Q: The target is the bifunctional deaminase-reductase domain protein from Salinispora.

Target sequence: MGRVVLDMTVSVNGCIAGPNGEPEWLHEWFFAPSPESQAIVEEQQRSIGAMVMGRRTYDQGASQDGFLDNPFPVEHFVVSHSTPEQVAKGDTVFHFVPDVAEAVRRAQVAAGEREVTIGGGAQIAQQCLAAGLVDEIRLAVRPMVINDGIQLFDATALRLENIGVISTPQATHLRFQILH

Starting minibinder: MADIQIKLGYLLTIDFSDPDYVADMMQLVLENIDLDPKFVEDAMKELEEIVKIKDKDEKKKELRALIKKVLKKVRQ

Predicted structure:
């Protein structure tokens, strides 16, 4: 079952960060959600069964001991050319896998009926989209335009079906099924 | 509450390169947290002092310590 979900907060013009990685208040809606957004946050909390991320994202979290208190104690699959033995950080097990498709496949097995969430930045998201590994895109579209920001989407052509829209004061939440 | 634990844990697992952004998000969490008001007031004061720290690495360290303290309280 394990649907593969790309879940990102973006500006109106598709950016996930400012030009130097600046967060630009994109995440306000998540940390202080309006009542309308609260159900979306709670669904996100319940739905994650496994995580896929890039090696850089793993290294950043590991170097700061952040994963010791990870709120998602599910298996994490790190896409990396270097594949050390799996490691545990607190209650979270990390597996290192050299191939993005294999990482997603293993994450789906680990997730069972729950979702596989693509974590990390634009690069891992773009790799998963280009490889046709994503089933659903979820966007929290913030009412802002980020000049010269880091774009979520690259040149990969995608056909999408709108399967849900929830408008809130803080963000317009969009759900798209990817048509393969 | 599980929702607050997730928000606090997210702040600890995501390395925003700007500690002032993490502090801003922490302030939003504290403004909406349902804990003992005196504890929250003390945490807010501590955050205010942390924001004044000039050294970026020291600010990150103190901020993480505060987030962990609040997370521990939530888990009680």
């Amino acid at each position: 079952m394990g649907r593969v979900v790309l879940d990102m907060t973006v500006s109106v013009n598709g950016c996930i960060a400012g030009p130097n990685g600046e967060p630009e208040w994109l995440h306000e809606w998540f940390f202080a959600p309006s009542p309308e957004s609260q159900a979306i946050v709670e669904e996100q909390q319940r739905s994650i069964g496994a995580m896929v991320m890039g090696r850089r994202t793993y290294d950043q979290g590991a170097s700061q001991d952040g994963f010791l208190d990870n709120p998602f104690p599910v298996e994490h699959f790190v896409v990396s050319h270097s594949t050390p033995e799996q490691v545990a950080k607190g209650d979270t097990v990390f597996h290192f896998v050299p191939d993005v498709a294999e990482a997603v496949r293993r994450a789906q097995v680990a997730a069972g009926e729950r979702e596989v969430t693509i974590g990390g930045g634009a690069q891992i998201a773009q790799q998963c989209l280009a490889a046709g590994l994503v089933d659903e895109i979820r966007l929290a579209v913030r009412p802002m335009v980020i000049n010269d920001g880091i774009q979520l989407f690259d040149a990969t052509a995608l056909r999408l079906e709108n399967i849900g829209v929830i408008s809130t004061p803080q963000a317009t939440h969009l759900r798209f099924q990817i048509l393969h | 509450m599980a929702d607050i634990q997730i928000k606090l844990g997210y702040l600890l697992t995501i390395d925003f390169s700007d500690p002032d952004y993490v502090a801003d998000m922490m302030q939003l969490v504290l403004e909406n947290i349902d804990l003992d008001p005196k504890f929250v007031e003390d945490a807010m004061k501590e955050l205010e002092e942390i924001v004044k720290i000039k050294d970026k690495d020291e600010k990150k360290k103190e901020l993480r310590a505060l987030i962990k303290k609040v997370l521990k309280k939530v888990r009680q």

Every structure and binding outcome here comes from computation rather than experiment.

If we make T13I in the binder, do we lose affinity?

A: No, we are predicted to gain it. In helix 1, T13 rests against the target's G66 and F67. Isoleucine keeps both contacts and also reaches N70. Replacing a hydroxyl with more hydrocarbon probably suits the neighboring phenylalanine. This mutant becomes the reference, the design that we build on and compare against.

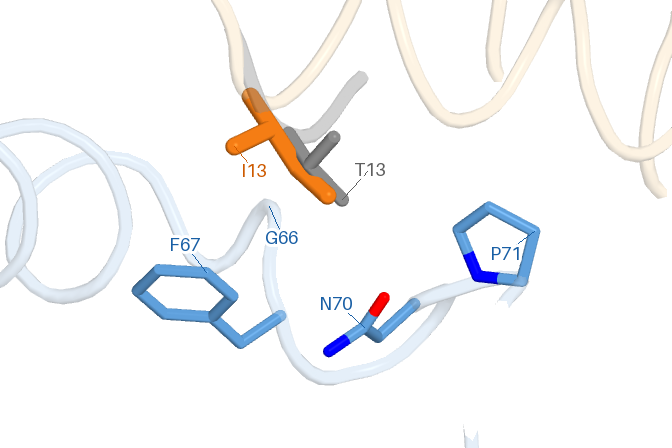
T13I, with the old side chain in gray, the new one in orange, and target residues G66, F67, N70 and P71 in blue. The close-ups each come from a single predicted structure, whose polar contacts are dashed; only those that persist from model to model count as bonds in the text.

Q: Does I6L disrupt the binder's association with the target?

A: Yes, predicted association is severely disrupted. I6, in helix 1, fits against the target's Q45 and P71, whereas the mutant cannot be placed on the target with confidence. Leucine is the same size but branches farther from the backbone, so shape may be what matters. We keep I6.

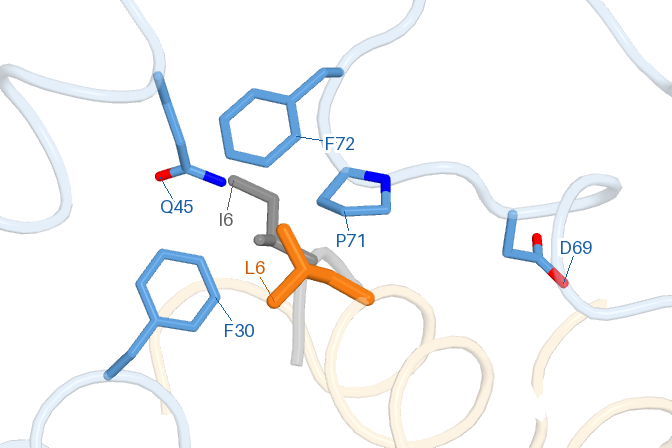
I6L beside target residues F30, Q45, D69, P71 and F72.

Q: Would L28N disrupt binding to the target?

A: Yes, modelled binding is far worse. From helix 2, L28 lies against the target's E28, F31 and A32. With asparagine, no reliable binding arrangement emerges. A polar amide is plausibly a poor cover for the nonpolar F31 and A32. Leucine stays.

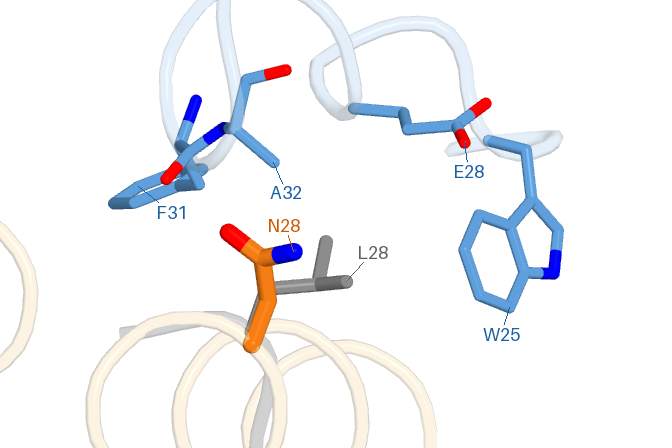
The L28N mutant laid onto the earlier design's pose, with target residues W25, E28, F31 and A32.

Q: Does binding get worse or better with Y21R?

A: Worse, the prediction says. Y21, in helix 2, contacts the target's P23, W25 and H27, hydrogen bonding to both the backbone and side chain of H27. Arginine retains only W25, and forms a salt bridge with the target's E28 while approaching the like charge of its R142. The binder shifts, rearranging the contacts of helix 1. The salt bridge apparently cannot repay these costs, so we keep Y21.

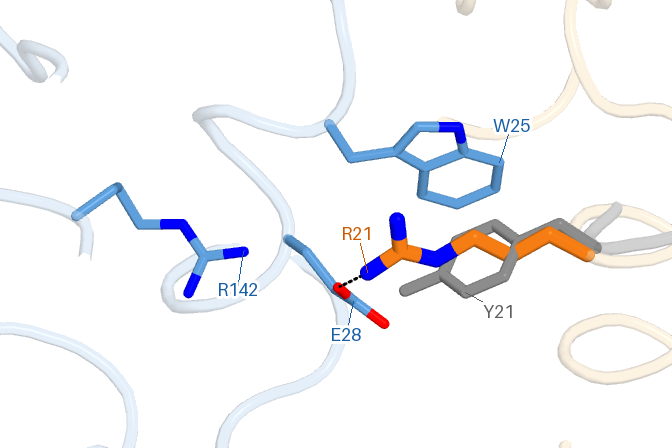
Y21R, with the old binder laid onto the new pose, near target residues W25, E28 and R142.

Q: Might the D18Y mutant be expected to bind more poorly?

A: No; it is expected to bind far better. D18, in the loop between helices 1 and 2, only grazes the target's P23. Tyrosine lies along G21, E22 and P23 of that target loop and hydrogen bonds to the backbone of N20. The ring seems to cover surface that aspartate cannot reach, and removing a negative charge near E22 may also help. D18Y joins the reference.

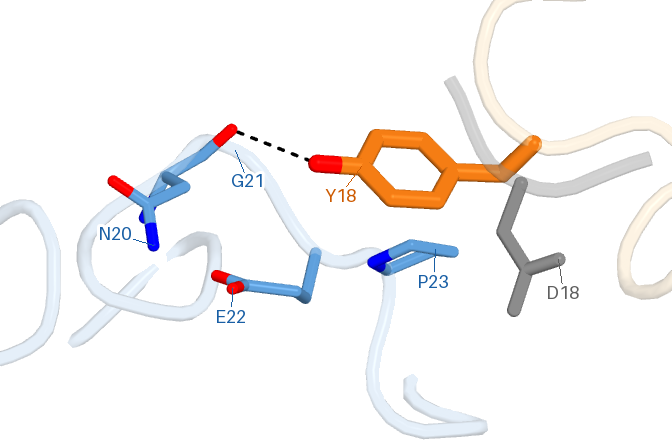
D18Y beside target residues N20, G21, E22 and P23.

Q: Following I13T, how does the binder compare with the reference?

A: It is predicted to bind worse. Both residues touch the target's G66 and F67, and the mutant even gains backbone hydrogen bonds from binder I14 and F16 to target Q64. The contacts alone don't explain the drop, but it agrees with T13I in suggesting a preference for the more hydrophobic side chain. I13 remains.

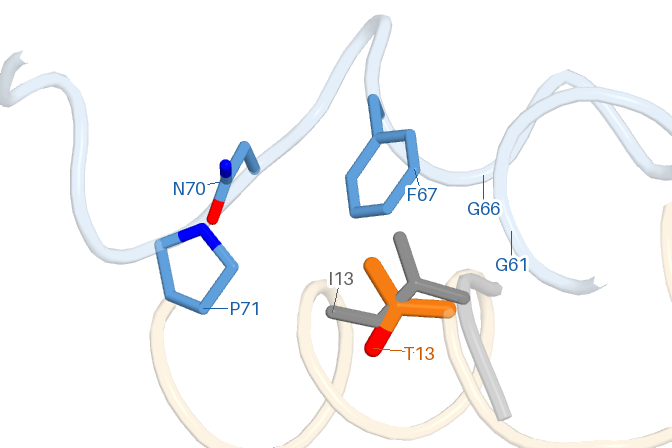
I13T among target residues G61, G66, F67, N70 and P71.

Q: If we make M25I, do we lose affinity?

A: Yes, computed affinity falls. Either residue at this helix 2 position meets the target's W25 and F31. With isoleucine, however, the binder's Y21 loses both hydrogen bonds to target H27, and its L28 loses contact with F31. A stiff, branched side chain may accommodate its neighbors less well than flexible methionine, which we retain.

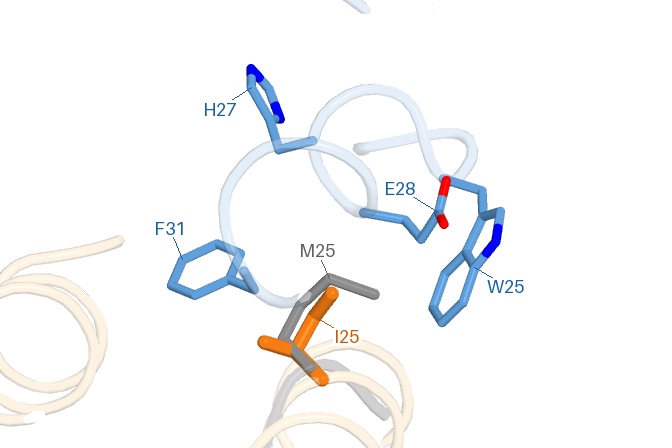
M25I with target residues W25, H27, E28 and F31.

Q: Does L12Y disrupt association with the target?

A: Yes, association is weaker in the model. L12, in helix 1, leans on the target's D69, while tyrosine moves over to D65 and G66. Binder K7 also picks up target P33. The bulkier ring perhaps fits poorly where leucine sits, and its new contacts seem not to compensate. The reference keeps L12.

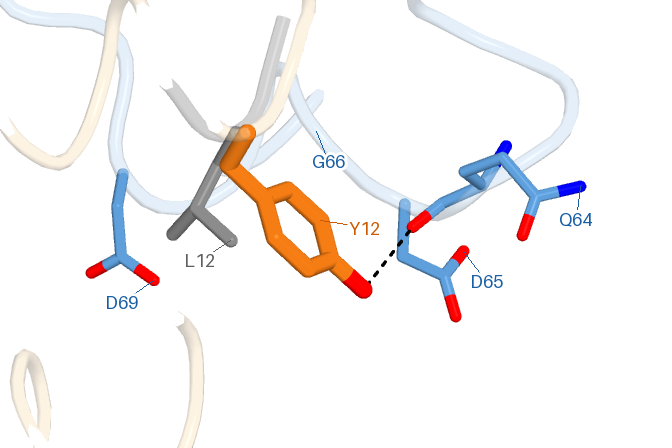
L12Y near target residues Q64, D65, G66 and D69.

Q: Would K7S disrupt binding?

A: Yes, predicted binding suffers. K7 extends from helix 1 across the target's F30 and F31 and hydrogen bonds to Q38. Serine keeps only F31. Elsewhere, binder L28 loses target F31, though I13 gains target N70. Serine is probably too short to cover this aromatic patch, and the mutation is dropped.

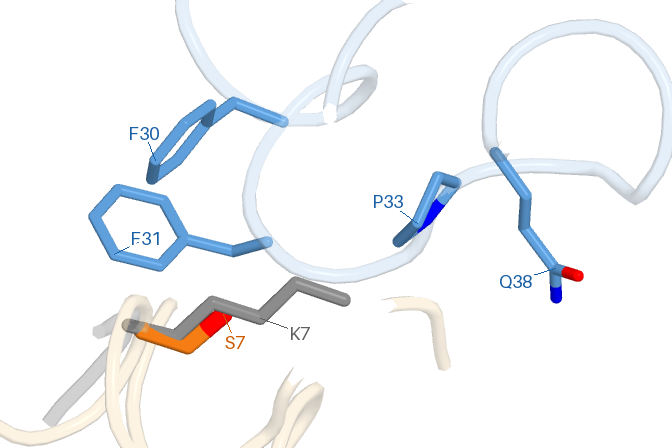
K7S beside target residues F30, F31, P33 and Q38.

Q: Is binding worse or better with K7M?

A: Most likely neither, going by the prediction. Methionine touches the target's F31 and P33, giving up F30 and the hydrogen bond to Q38. Binder D3 also loses its bond to Q38, while D15 gains one to target Q60. Taken with serine, this suggests that reach matters more here than positive charge. The reference is unchanged.

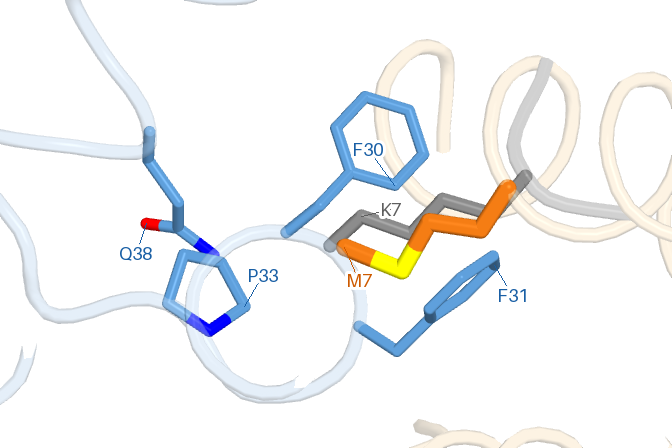
K7M beside target residues F30, F31, P33 and Q38.

Q: Might the K7Q mutant bind more poorly?

A: No; better binding is expected. Glutamine preserves lysine's contacts with the target's F30 and F31 and its hydrogen bond to Q38, then adds a bond to the backbone of F30. An amide can both donate and accept hydrogen bonds, which may explain the fit. Binder D3 loses its bond to Q38, but I6 gains the target's V41 and E42, and I13 gains its N70. We carry K7Q forward.

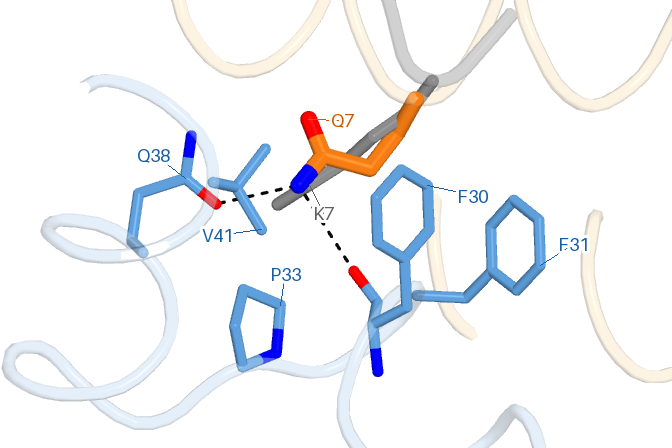
K7Q beside target residues F30, F31, P33, Q38 and V41.

Q: Following D3S and N32R together, how does the binder compare with the reference?

A: It binds better in the model. D3, early in helix 1, touches the target's Q38 but puts a negative charge near its E42. Serine contacts both and hydrogen bonds to E42, plausibly relieving repulsion. In helix 2, N32 hardly reaches target A32, whereas the longer arginine rests on P33. This mutant cannot separate the two contributions, and both mutations enter the reference.

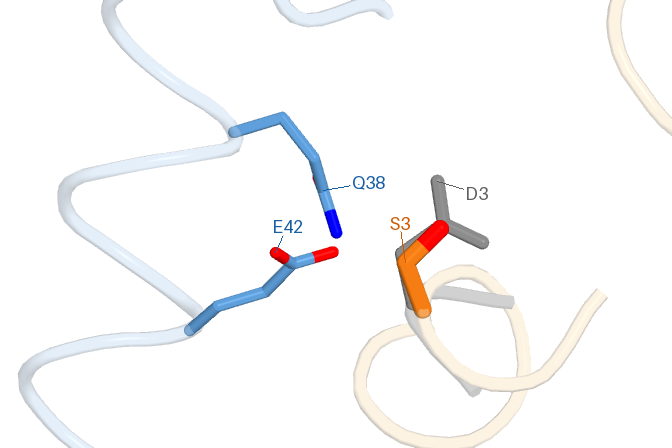
D3S with target residues Q38 and E42.

Q: If we make P19V, do we lose affinity?

A: No, predicted affinity is about the same. Neither proline nor valine, at the start of helix 2, makes lasting contact with the target. Binder I6, I14 and F16 gain contacts with target F72, F31 and Q64, respectively, but without evident benefit. We stay with P19.

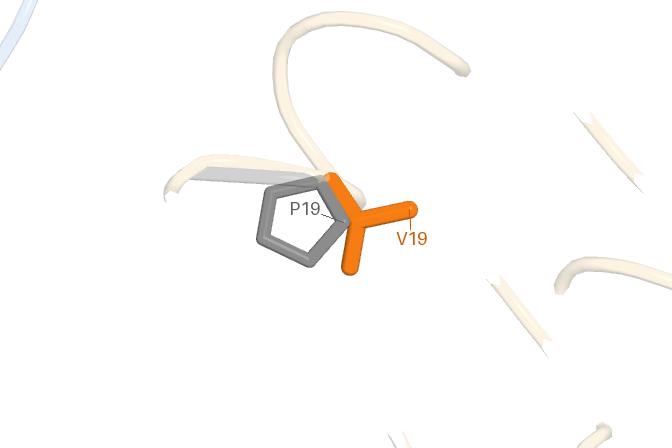
P19V, with no target residue close enough to be drawn.

Q: Does E62R disrupt the binder's association with the target?

A: No, computed association is essentially unaffected. This helix 4 position has no consistent partner on the target with either side chain, which is presumably why even a charge reversal is tolerated. The reference retains E62.

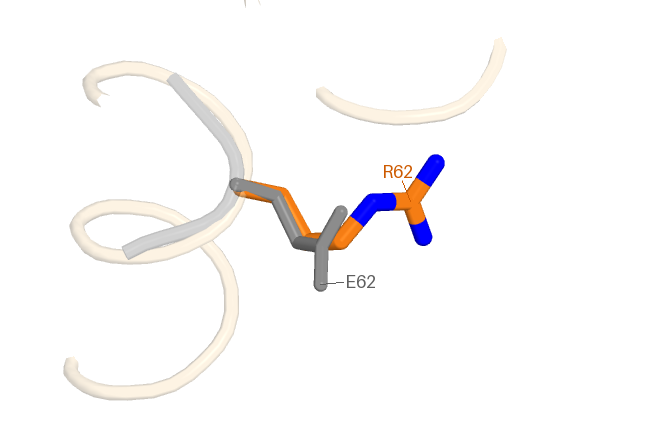
E62R, with no target residue near enough to show.

Q: Would L11Y disrupt binding to the target?

A: Yes, predicted binding drops sharply. L11, in helix 1, sits against the target's F31, and so does tyrosine. But binder S3 loses its contact and hydrogen bond with target E42, and Y21 loses its bond to the side chain of target H27. New contacts from binder M25 to target E28 and from L28 to target W25 do not rescue it. The larger, more polar ring may crowd the packing around F31 and unsettle both helices. L11 stays.

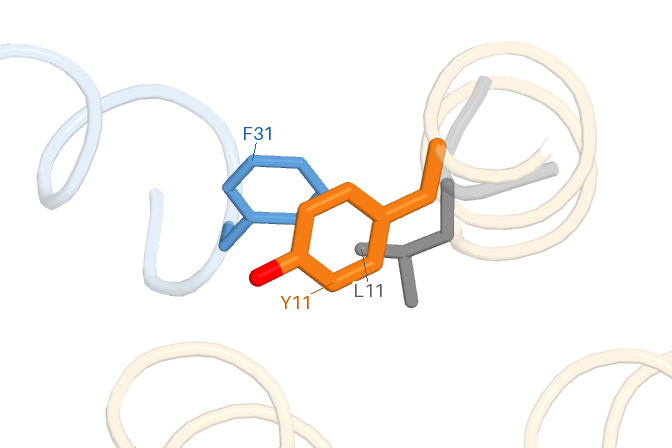
L11Y beside target residue F31.

Q: Does binding get worse or better with R32S?

A: Worse, according to the model. Serine gives up arginine's contact with target P33 and finds no stable replacement. In helix 1, binder S3 and I6 also lose touch with target E42. Since S3 is still present, this suggests that arginine contributes in its own right, perhaps by steadying the binder's position, though it doesn't tell us what D3S does alone. We keep R32.

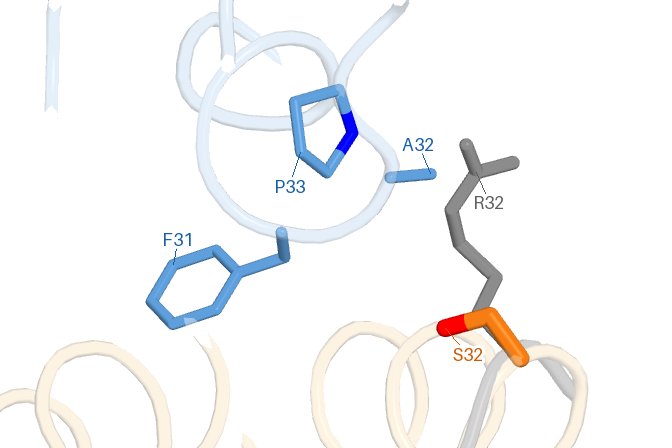
R32S near target residues F31, A32 and P33.

Q: Might a mutant with D24P and K68Q be expected to bind more poorly?

A: Yes, poorer binding is expected. Proline, like aspartate, contacts target W25 from helix 2, and position 68 in helix 4 only brushes target D69 either way. Some contacts appear elsewhere, but binder S3 loses its hydrogen bond to target E42, and Y21 its bond to the backbone of target H27. Proline lacks a backbone NH and may distort the helix, although neither mutation is tried alone. Neither is kept.

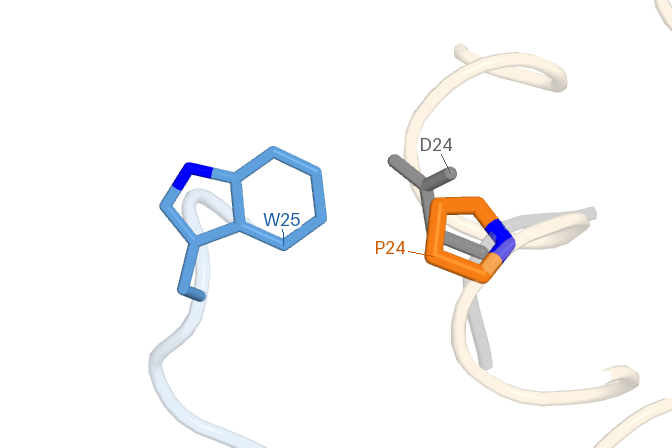
D24P beside target residue W25.

Q: Which design comes out best overall?

A: The one carrying D3S, K7Q, T13I, D18Y and N32R. It is predicted to bind far better than the starting design, and its interface is modelled with confidence.

Final sequence: MASIQIQLGYLLIIDFSYPDYVADMMQLVLERIDLDPKFVEDAMKELEEIVKIKDKDEKKKELRALIKKVLKKVRQ

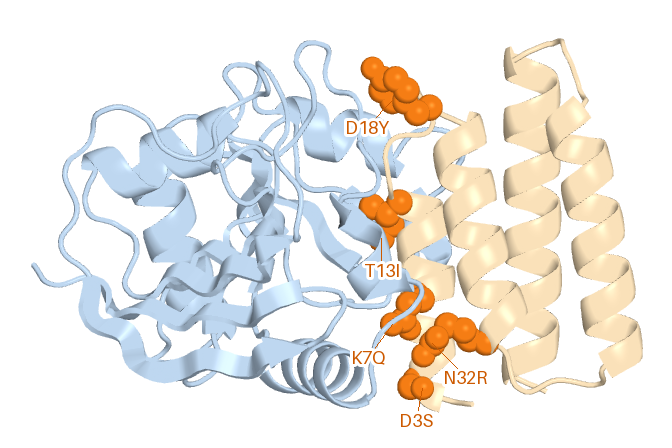
The whole final complex, with the target in pale blue, the binder in pale orange, and side chains that differ from the start as orange spheres.

Q: What does this target want from a binder?

A: The predictions favor closely fitted hydrophobic packing around the target's F31, supplied by the binder's Y10, L11, M25, L28 and V29. Along helix 1, they also prefer isoleucine at positions 6 and 13 and leucine at 12.

They favor two binder tyrosines that combine packing with hydrogen bonds: Y18 on the target loop from N20 to P23, and Y21 against its W25 and H27. Binder position 7 does best with glutamine, long enough to lie across target F30 and F31 and able to bond to both Q38 and the F30 backbone. A small, neutral hydrogen bonder at position 3, facing target E42, is favored in combination with arginine at 32, reaching target P33. Binder positions 19 and 62 tolerate the substitutions tried.

In the binder, the predictions argue most strongly against changing the branching at 6, placing a bulky ring at 11 or putting a small polar residue at 28. They also discourage serine at 7 or 32, tyrosine at 12, arginine at 21, isoleucine at 25 and, less certainly, proline at 24.